Engineer: The target is the ribosome-associated translation inhibitor RaiA, from a candidate division WOR-3 bacterium: MELTITGRHFEVTPHLREYVEKKIKKITRYDHQILEGEIILFQDRAFDVAEGKIHSGHFLVTAIGHGKDMYEAVNDLTDKIIVQLEKHREKAQARRRHAHPEKPGQ

The starting nanobody, numbered sequentially: QVQLVESGGGLAQAGGSLRLSCAASGRTLSTLIMAWFRQPPGKEREFVAAGLGFFSFPYYADSVKGRFTISRDNAKNTVYLQMNSLKPEDTAVYYCAADDAIVLFDDEYIDYWGQGTQVTVSS

All structures and binding outcomes here are computed, with no experiment behind them.

The first step changes binder threonine 28 to asparagine, tyrosine 59 to methionine and valine 103 to proline. On the target, Thr28 grazes Arg45, Tyr59 contacts Lys53 and Leu60, and Val103 rests against Phe59 and His88. Does this help or hurt?

Analyst: It hurts predicted binding, so the starting design stays. Met59 lacks tyrosine's hydrogen bond to target Lys53, and Pro103 trades His88 for Gln84. Either could contribute.

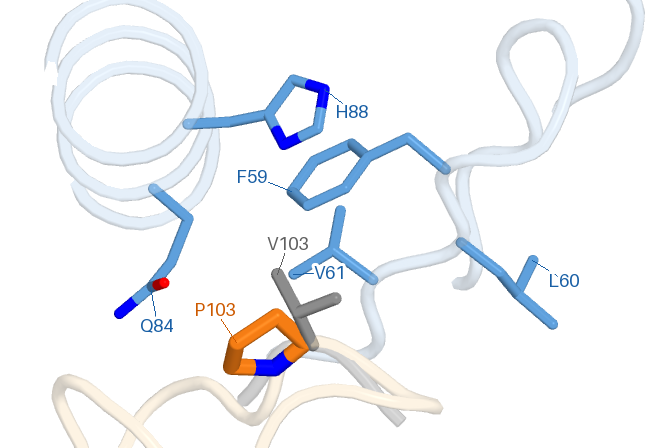
Valine 103 to proline near target Phe59, Gln84 and His88, with the old side chain gray, the new orange and target residues blue. Each close-up shows one of several predicted models, with close polar atoms joined by dashes; the text counts only contacts that most of the models share.

Engineer: Next come leucine 52 to threonine, phenylalanine 54 to glycine and leucine 104 to valine. Both leucines touch target Thr62, Leu104 also holds Leu60, and Phe54 meets Phe42 and Glu51. Does the interaction weaken?

Analyst: No, it tightens in the model, making this the running best. Binder Thr52 and Ser56 gain hydrogen bonds to target Glu51, and binder Phe57 settles against it. Smaller residues may let CDR2 fit this strand better.

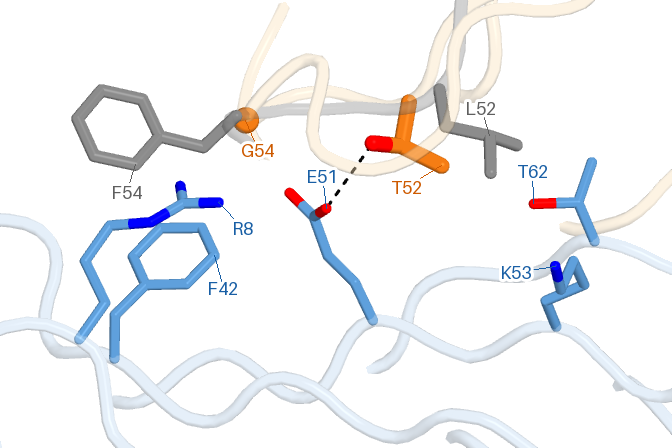
Leucine 52 to threonine and phenylalanine 54 to glycine, near target Phe42, Glu51 and Thr62.

Engineer: Take phenylalanine 55 to glutamate, tyrosine 59 to aspartate and tyrosine 109 to phenylalanine. These respectively brush target Glu51, touch Lys53 and Leu60, and line the Gln84 to Lys91 helix. Weaker or stronger?

Analyst: Stronger, the prediction says, and all three carry forward. Phe109 keeps the helix contacts and Glu55 has no steady partner. Asp59 forms a salt bridge with target Lys53, a plausible source of the gain.

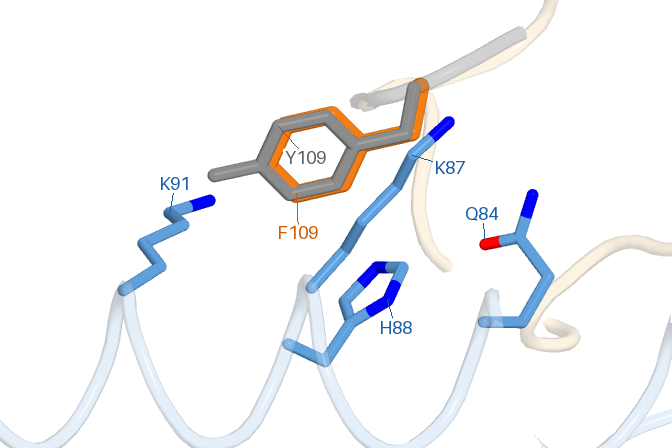
Tyrosine 109 to phenylalanine beside target Gln84, Lys87, His88 and Lys91.

Engineer: What's the verdict on isoleucine 102 to alanine? Its backbone pairs with target Thr62.

Analyst: Unfavorable: much weaker predicted binding. The pairing survives, though binder Phe109 loses its backbone bond to target Gln84. The contacts explain little, but isoleucine's bulk may brace CDR3.

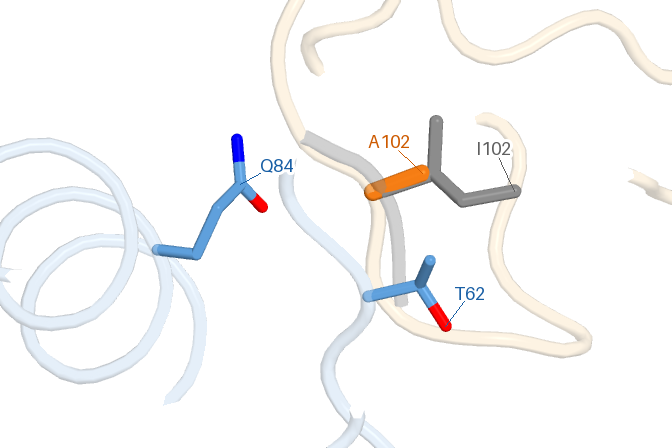
Isoleucine 102 to alanine near target Thr62 and Gln84.

Engineer: Consider glycine 54 to leucine, isoleucine 102 to arginine and phenylalanine 109 to leucine. Gly54 bonds to target Arg8 and Glu51, Ile102 to Thr62, and Phe109 lines the helix. Help or hurt?

Analyst: They hurt badly in the prediction. Leu54 reaches target Phe42 and Arg102 keeps the pairing, but Leu109 loses hold of the helix. Both CDR3 changes are suspects.

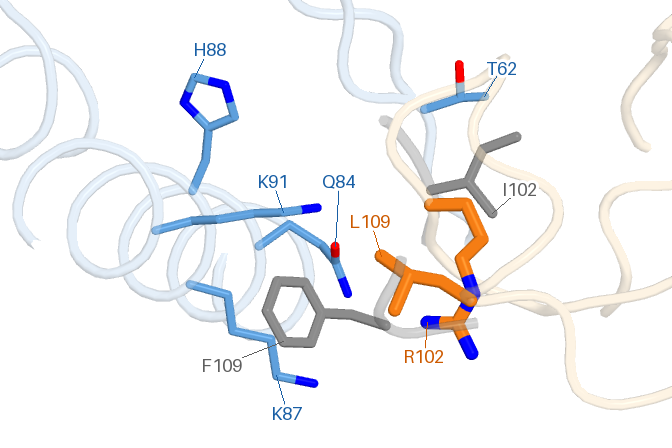
Isoleucine 102 to arginine and phenylalanine 109 to leucine, near target Thr62, Lys87 and His88.

Engineer: Now serine 30 to arginine, threonine 52 to arginine and serine 56 to glycine. Ser30 hydrogen-bonds to target Asp44, the others to Glu51, and Ser56 also to Arg8. Does binding weaken?

Analyst: No, predicted binding is essentially unaffected, and the running best stays. Arg30 gains a salt bridge to target Asp44, perhaps offset by lost hydrogen bonds and the new arginines' closeness to target Arg45 and Lys53.

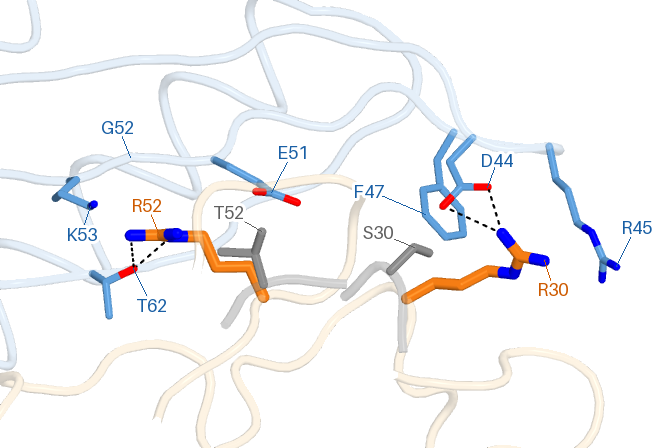
Threonine 52 to arginine and serine 30 to arginine, near target Asp44, Arg45, Glu51 and Lys53.

Engineer: How about glycine 54 to lysine, phenylalanine 57 to aspartate and isoleucine 102 to leucine? Gly54 bonds to target Arg8 and Glu51, Phe57 covers Glu38, Ile40 and residues 51 to 53, and Ile102 pairs with Thr62. Weaker or stronger?

Analyst: Probably neither; they model as roughly equal. Phe57's packing disappears, but salt bridges from Lys54 to target Asp44 and Glu55 to target Arg8 may compensate. Leu102 keeps both pairing and greasy bulk.

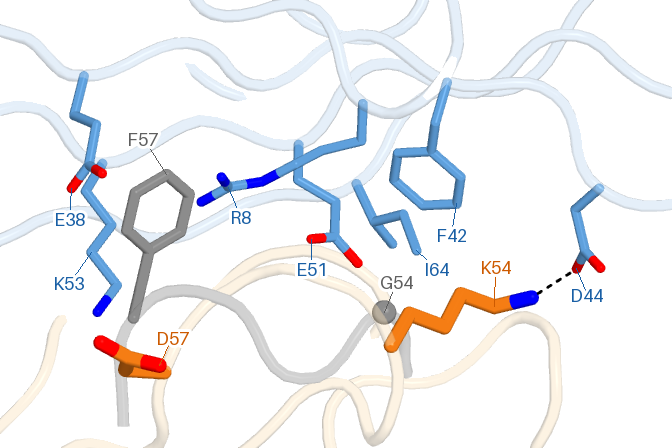
Phenylalanine 57 to aspartate and glycine 54 to lysine, near target Arg8, Asp44 and Lys53.

Engineer: And the verdict on glycine 54 to phenylalanine, aspartate 99 to glutamate and aspartate 100 to glutamate? Gly54 bonds to target Arg8 and Glu51, Asp99 skims Gln84, and Asp100 holds Ile64 and Lys80.

Analyst: Unfavorable: weaker computed binding. Glu100 keeps its contacts and Phe54 reaches target Phe42, but binder Ser56 and Phe109 lose bonds to target Glu51 and Gln84. The loops may shift to accommodate larger residues.

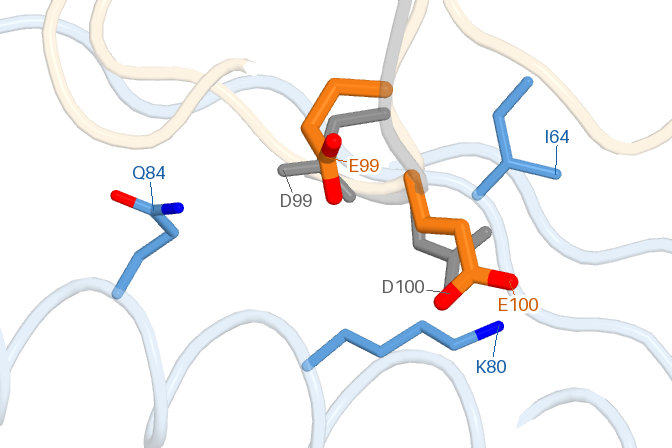
Aspartate 100 to glutamate and aspartate 99 to glutamate, near target Ile64, Lys80 and Gln84.

Engineer: Do proline 58 to alanine, aspartate 59 to glycine and phenylalanine 109 to tyrosine help or hurt? Pro58 grazes target Lys53, Asp59 forms a salt bridge with it, and Phe109 lines the helix.

Analyst: They hurt predicted binding. The salt bridge goes, and Tyr109 no longer leans on target Lys91. Either loss could matter.

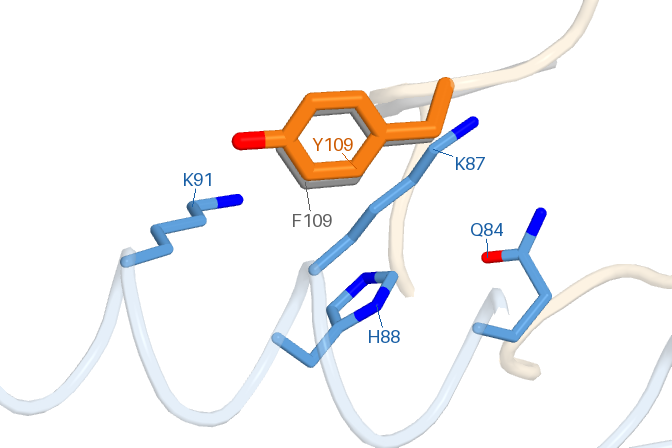
Phenylalanine 109 to tyrosine beside target Gln84, Lys87, His88 and Lys91.

Engineer: Does alanine 101 to glutamate weaken the interaction? The alanine nestles against target Ala63 and Lys80, its backbone bonded to Gln84.

Analyst: Yes, severely: the prediction finds no reliable binding arrangement. The space between strand and helix is probably too tight for a long, charged side chain.

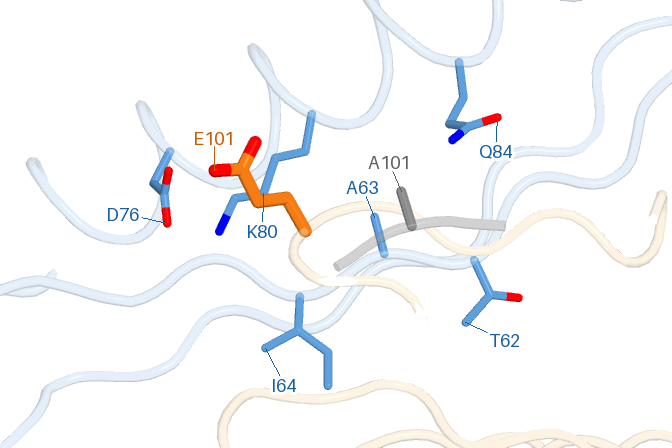
Alanine 101 to glutamate, overlaid on the earlier pose near target Ala63, Asp76, Lys80 and Gln84.

Engineer: Take serine 30 to aspartate, threonine 31 to valine and glycine 54 to aspartate. These respectively contact target Asp44, His66, and Arg8 with Glu51. Weaker or stronger?

Analyst: Weaker, by prediction. Val31 still touches target His66, but Asp30 replaces a hydrogen bond with likely repulsion from target Asp44, and Asp54 loses glycine's backbone bonds.

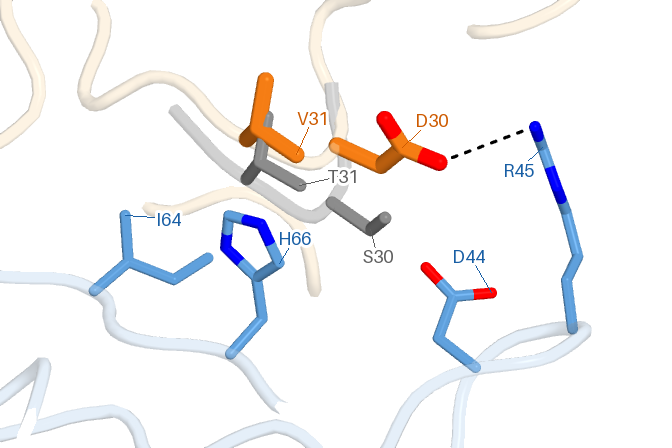
Serine 30 to aspartate and threonine 31 to valine, near target Asp44 and His66.

Engineer: What's the verdict on proline 58 to threonine? The proline only skims target Lys53.

Analyst: Favorable: stronger predicted binding, and a new running best. Thr58 makes just as little contact, but binder Ser56 gains packing and a backbone bond with target Glu51, while binder Asp106 loses its bond to His88. Removing proline may relax CDR2.

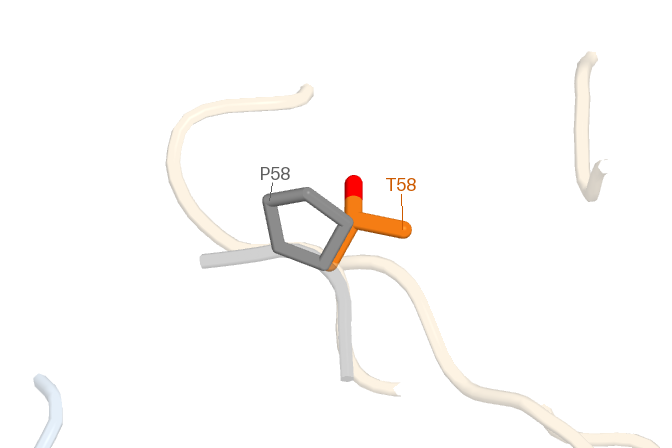
Proline 58 to threonine, with no target residue close enough to draw.

Engineer: Does glutamate 108 to aspartate help or hurt? It forms a salt bridge with target Lys91.

Analyst: Neither, in the model, so glutamate stays. The shorter acid keeps the bridge, suggesting the flexible lysine accommodates either length.

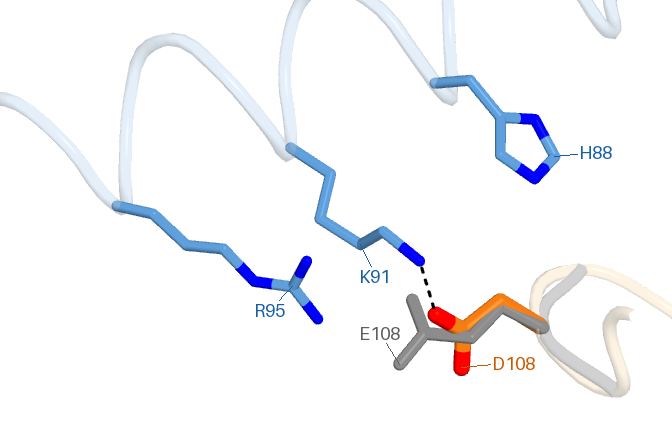
Glutamate 108 to aspartate near target His88, Lys91 and Arg95.

Engineer: Does glycine 54 to tyrosine weaken binding? Its backbone bonds to target Arg8 and Glu51.

Analyst: No, predicted binding hardly moves, and glycine stays. The ring touches target Phe42, Val49 and Ile64 and hydrogen-bonds to Asp44. Losing the Arg8 bond and binder Ser30's bond to Asp44 may cancel those gains.

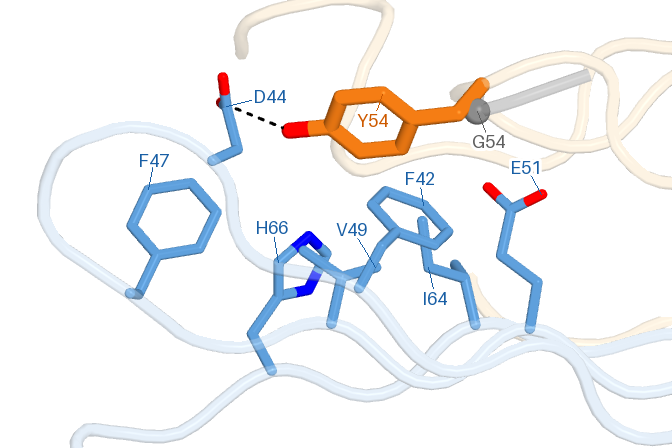
Glycine 54 to tyrosine among target Phe42, Asp44, Val49, Glu51 and Ile64.

Engineer: Now isoleucine 33 to leucine, threonine 52 to leucine and glycine 54 to arginine. Ile33 covers target Thr62 to Ile64, the others bond to Glu51, and Gly54 also to Arg8. Weaker or stronger?

Analyst: Much weaker, the model indicates. Leu33 keeps its contacts, but binder positions 52, 54 and 56 all lose bonds to target Glu51. Disrupting that network is a likely cause.

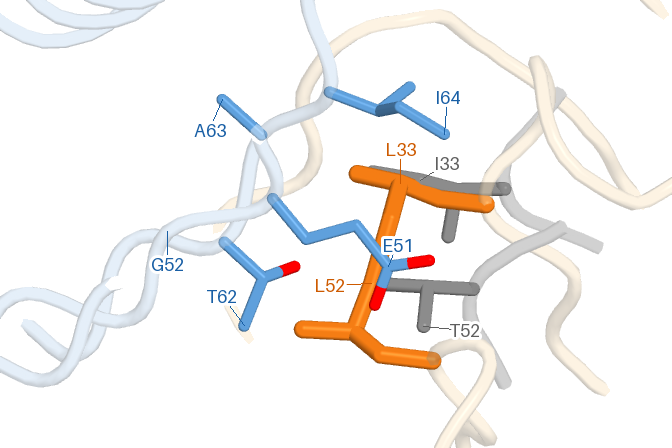
Isoleucine 33 to leucine and threonine 52 to leucine, near target Glu51, Thr62 and Ile64.

Engineer: Your verdict on glycine 53 to leucine, aspartate 100 to tyrosine and isoleucine 102 to threonine? Gly53 brushes target Glu51 and Ile64, Asp100 holds Ile64 and Lys80, and Ile102 pairs with Thr62.

Analyst: Unfavorable: far weaker predicted binding. Leu53 reaches target Phe42 and Asp44, but Tyr100 forfeits the Lys80 salt bridge. Thr102 is also smaller and more polar, so blame may be shared.

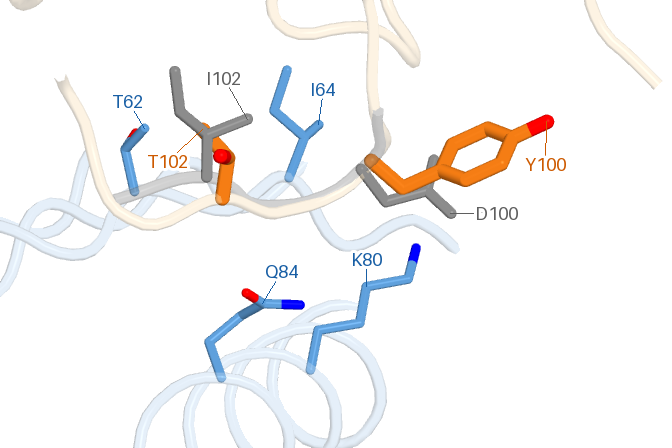
Aspartate 100 to tyrosine and isoleucine 102 to threonine, near target Thr62, Ile64 and Lys80.

Engineer: Does threonine 58 to histidine help or hurt? It just grazes target Lys53.

Analyst: Neither, as predicted, so threonine stays. Histidine is equally peripheral, consistent with the earlier gain coming from proline's removal.

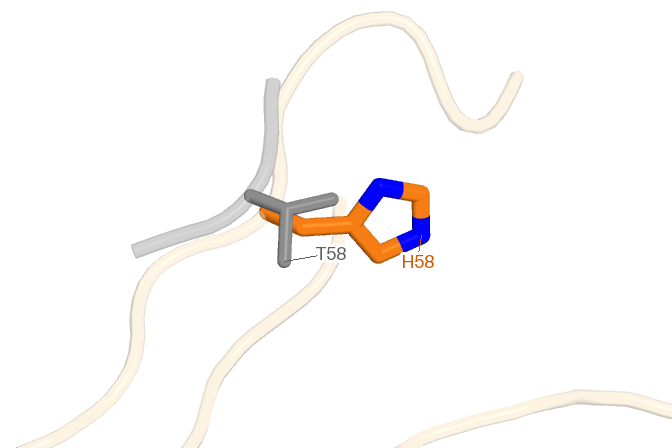
Threonine 58 to histidine, with no target residue near enough to show.

Engineer: Does valine 104 to isoleucine weaken the interaction? It rests against target Leu60 and pairs with its backbone.

Analyst: No, the modelled interaction is essentially unchanged, and valine stays. Isoleucine keeps both contacts, and its extra carbon apparently adds little.

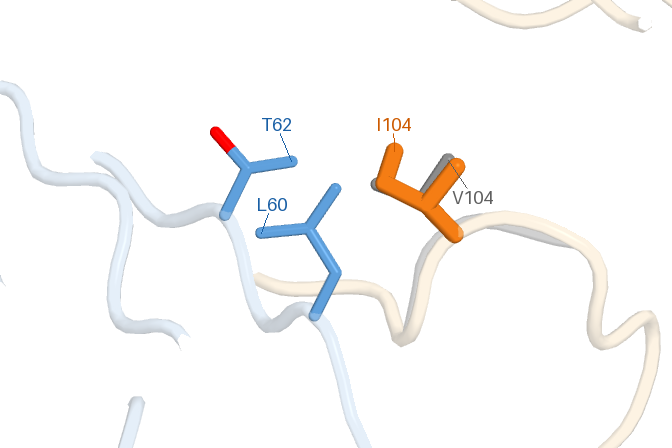
Valine 104 to isoleucine beside target Leu60 and Thr62.

Engineer: Consider leucine 32 to isoleucine, threonine 52 to aspartate and isoleucine 102 to arginine. These respectively skim target Ile64, bond to Glu51 and pair with Thr62. Weaker or stronger?

Analyst: Far weaker in the prediction, with no dependable pose. Asp52 may repel target Glu51, and Arg102 may unsettle CDR3, though neither is isolated.

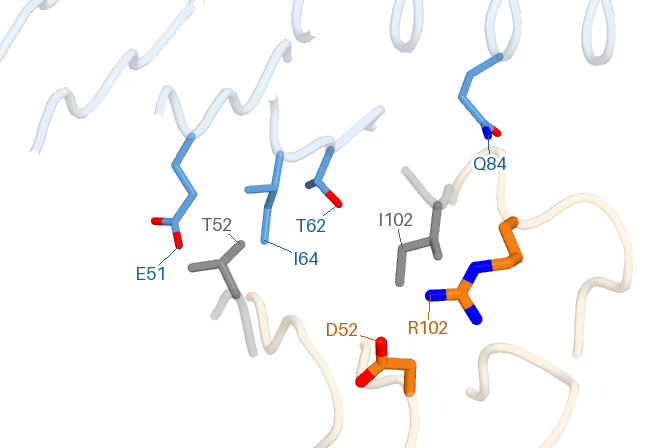
Isoleucine 102 to arginine and threonine 52 to aspartate, near target Glu51, Thr62 and Gln84.

Engineer: Which design is best overall?

Analyst: The one from step twelve, carrying Thr52, Gly54, Glu55, Thr58, Asp59, Val104 and Phe109. Its interface is confidently modelled, and its predicted binding is far better than the start's: QVQLVESGGGLAQAGGSLRLSCAASGRTLSTLIMAWFRQPPGKEREFVAAGTGGESFTDYADSVKGRFTISRDNAKNTVYLQMNSLKPEDTAVYYCAADDAIVVFDDEFIDYWGQGTQVTVSS

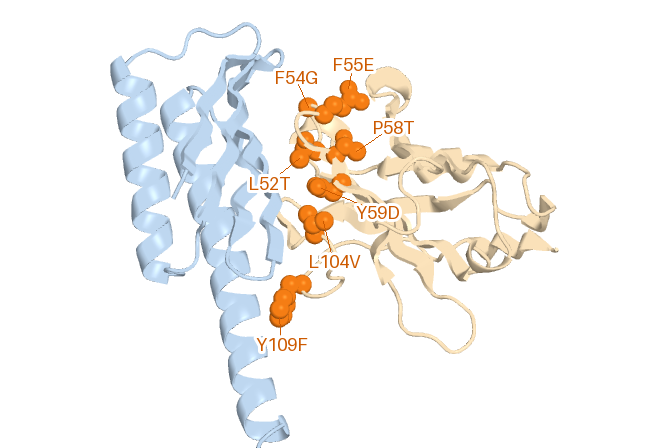
The final complex, with target pale blue, binder pale orange and side chains that differ from the start as orange spheres.

Engineer: What does this target want from a binder?

Analyst: The predictions favor a CDR3 whose backbone at 100, 102 and 104 pairs with target Ile64, Thr62 and Leu60. It suits a small Ala101, a bulky aliphatic residue at 102, valine or isoleucine at 104, and Val103 and Phe109 against the helix. Binder acids at 59, 100 and 108 complement target Lys53, Lys80 and Lys91.

In CDR2, they favor Thr52, Gly54 and Ser56 hydrogen-bonding around target Glu51, with Phe57 packed alongside and no proline at 58, although tyrosine also fits at 54. The clearest changes to avoid are glutamate at 101 and alanine at 102. Acids facing target Asp44 or Glu51 also look unfavorable, though that evidence comes only from combined changes.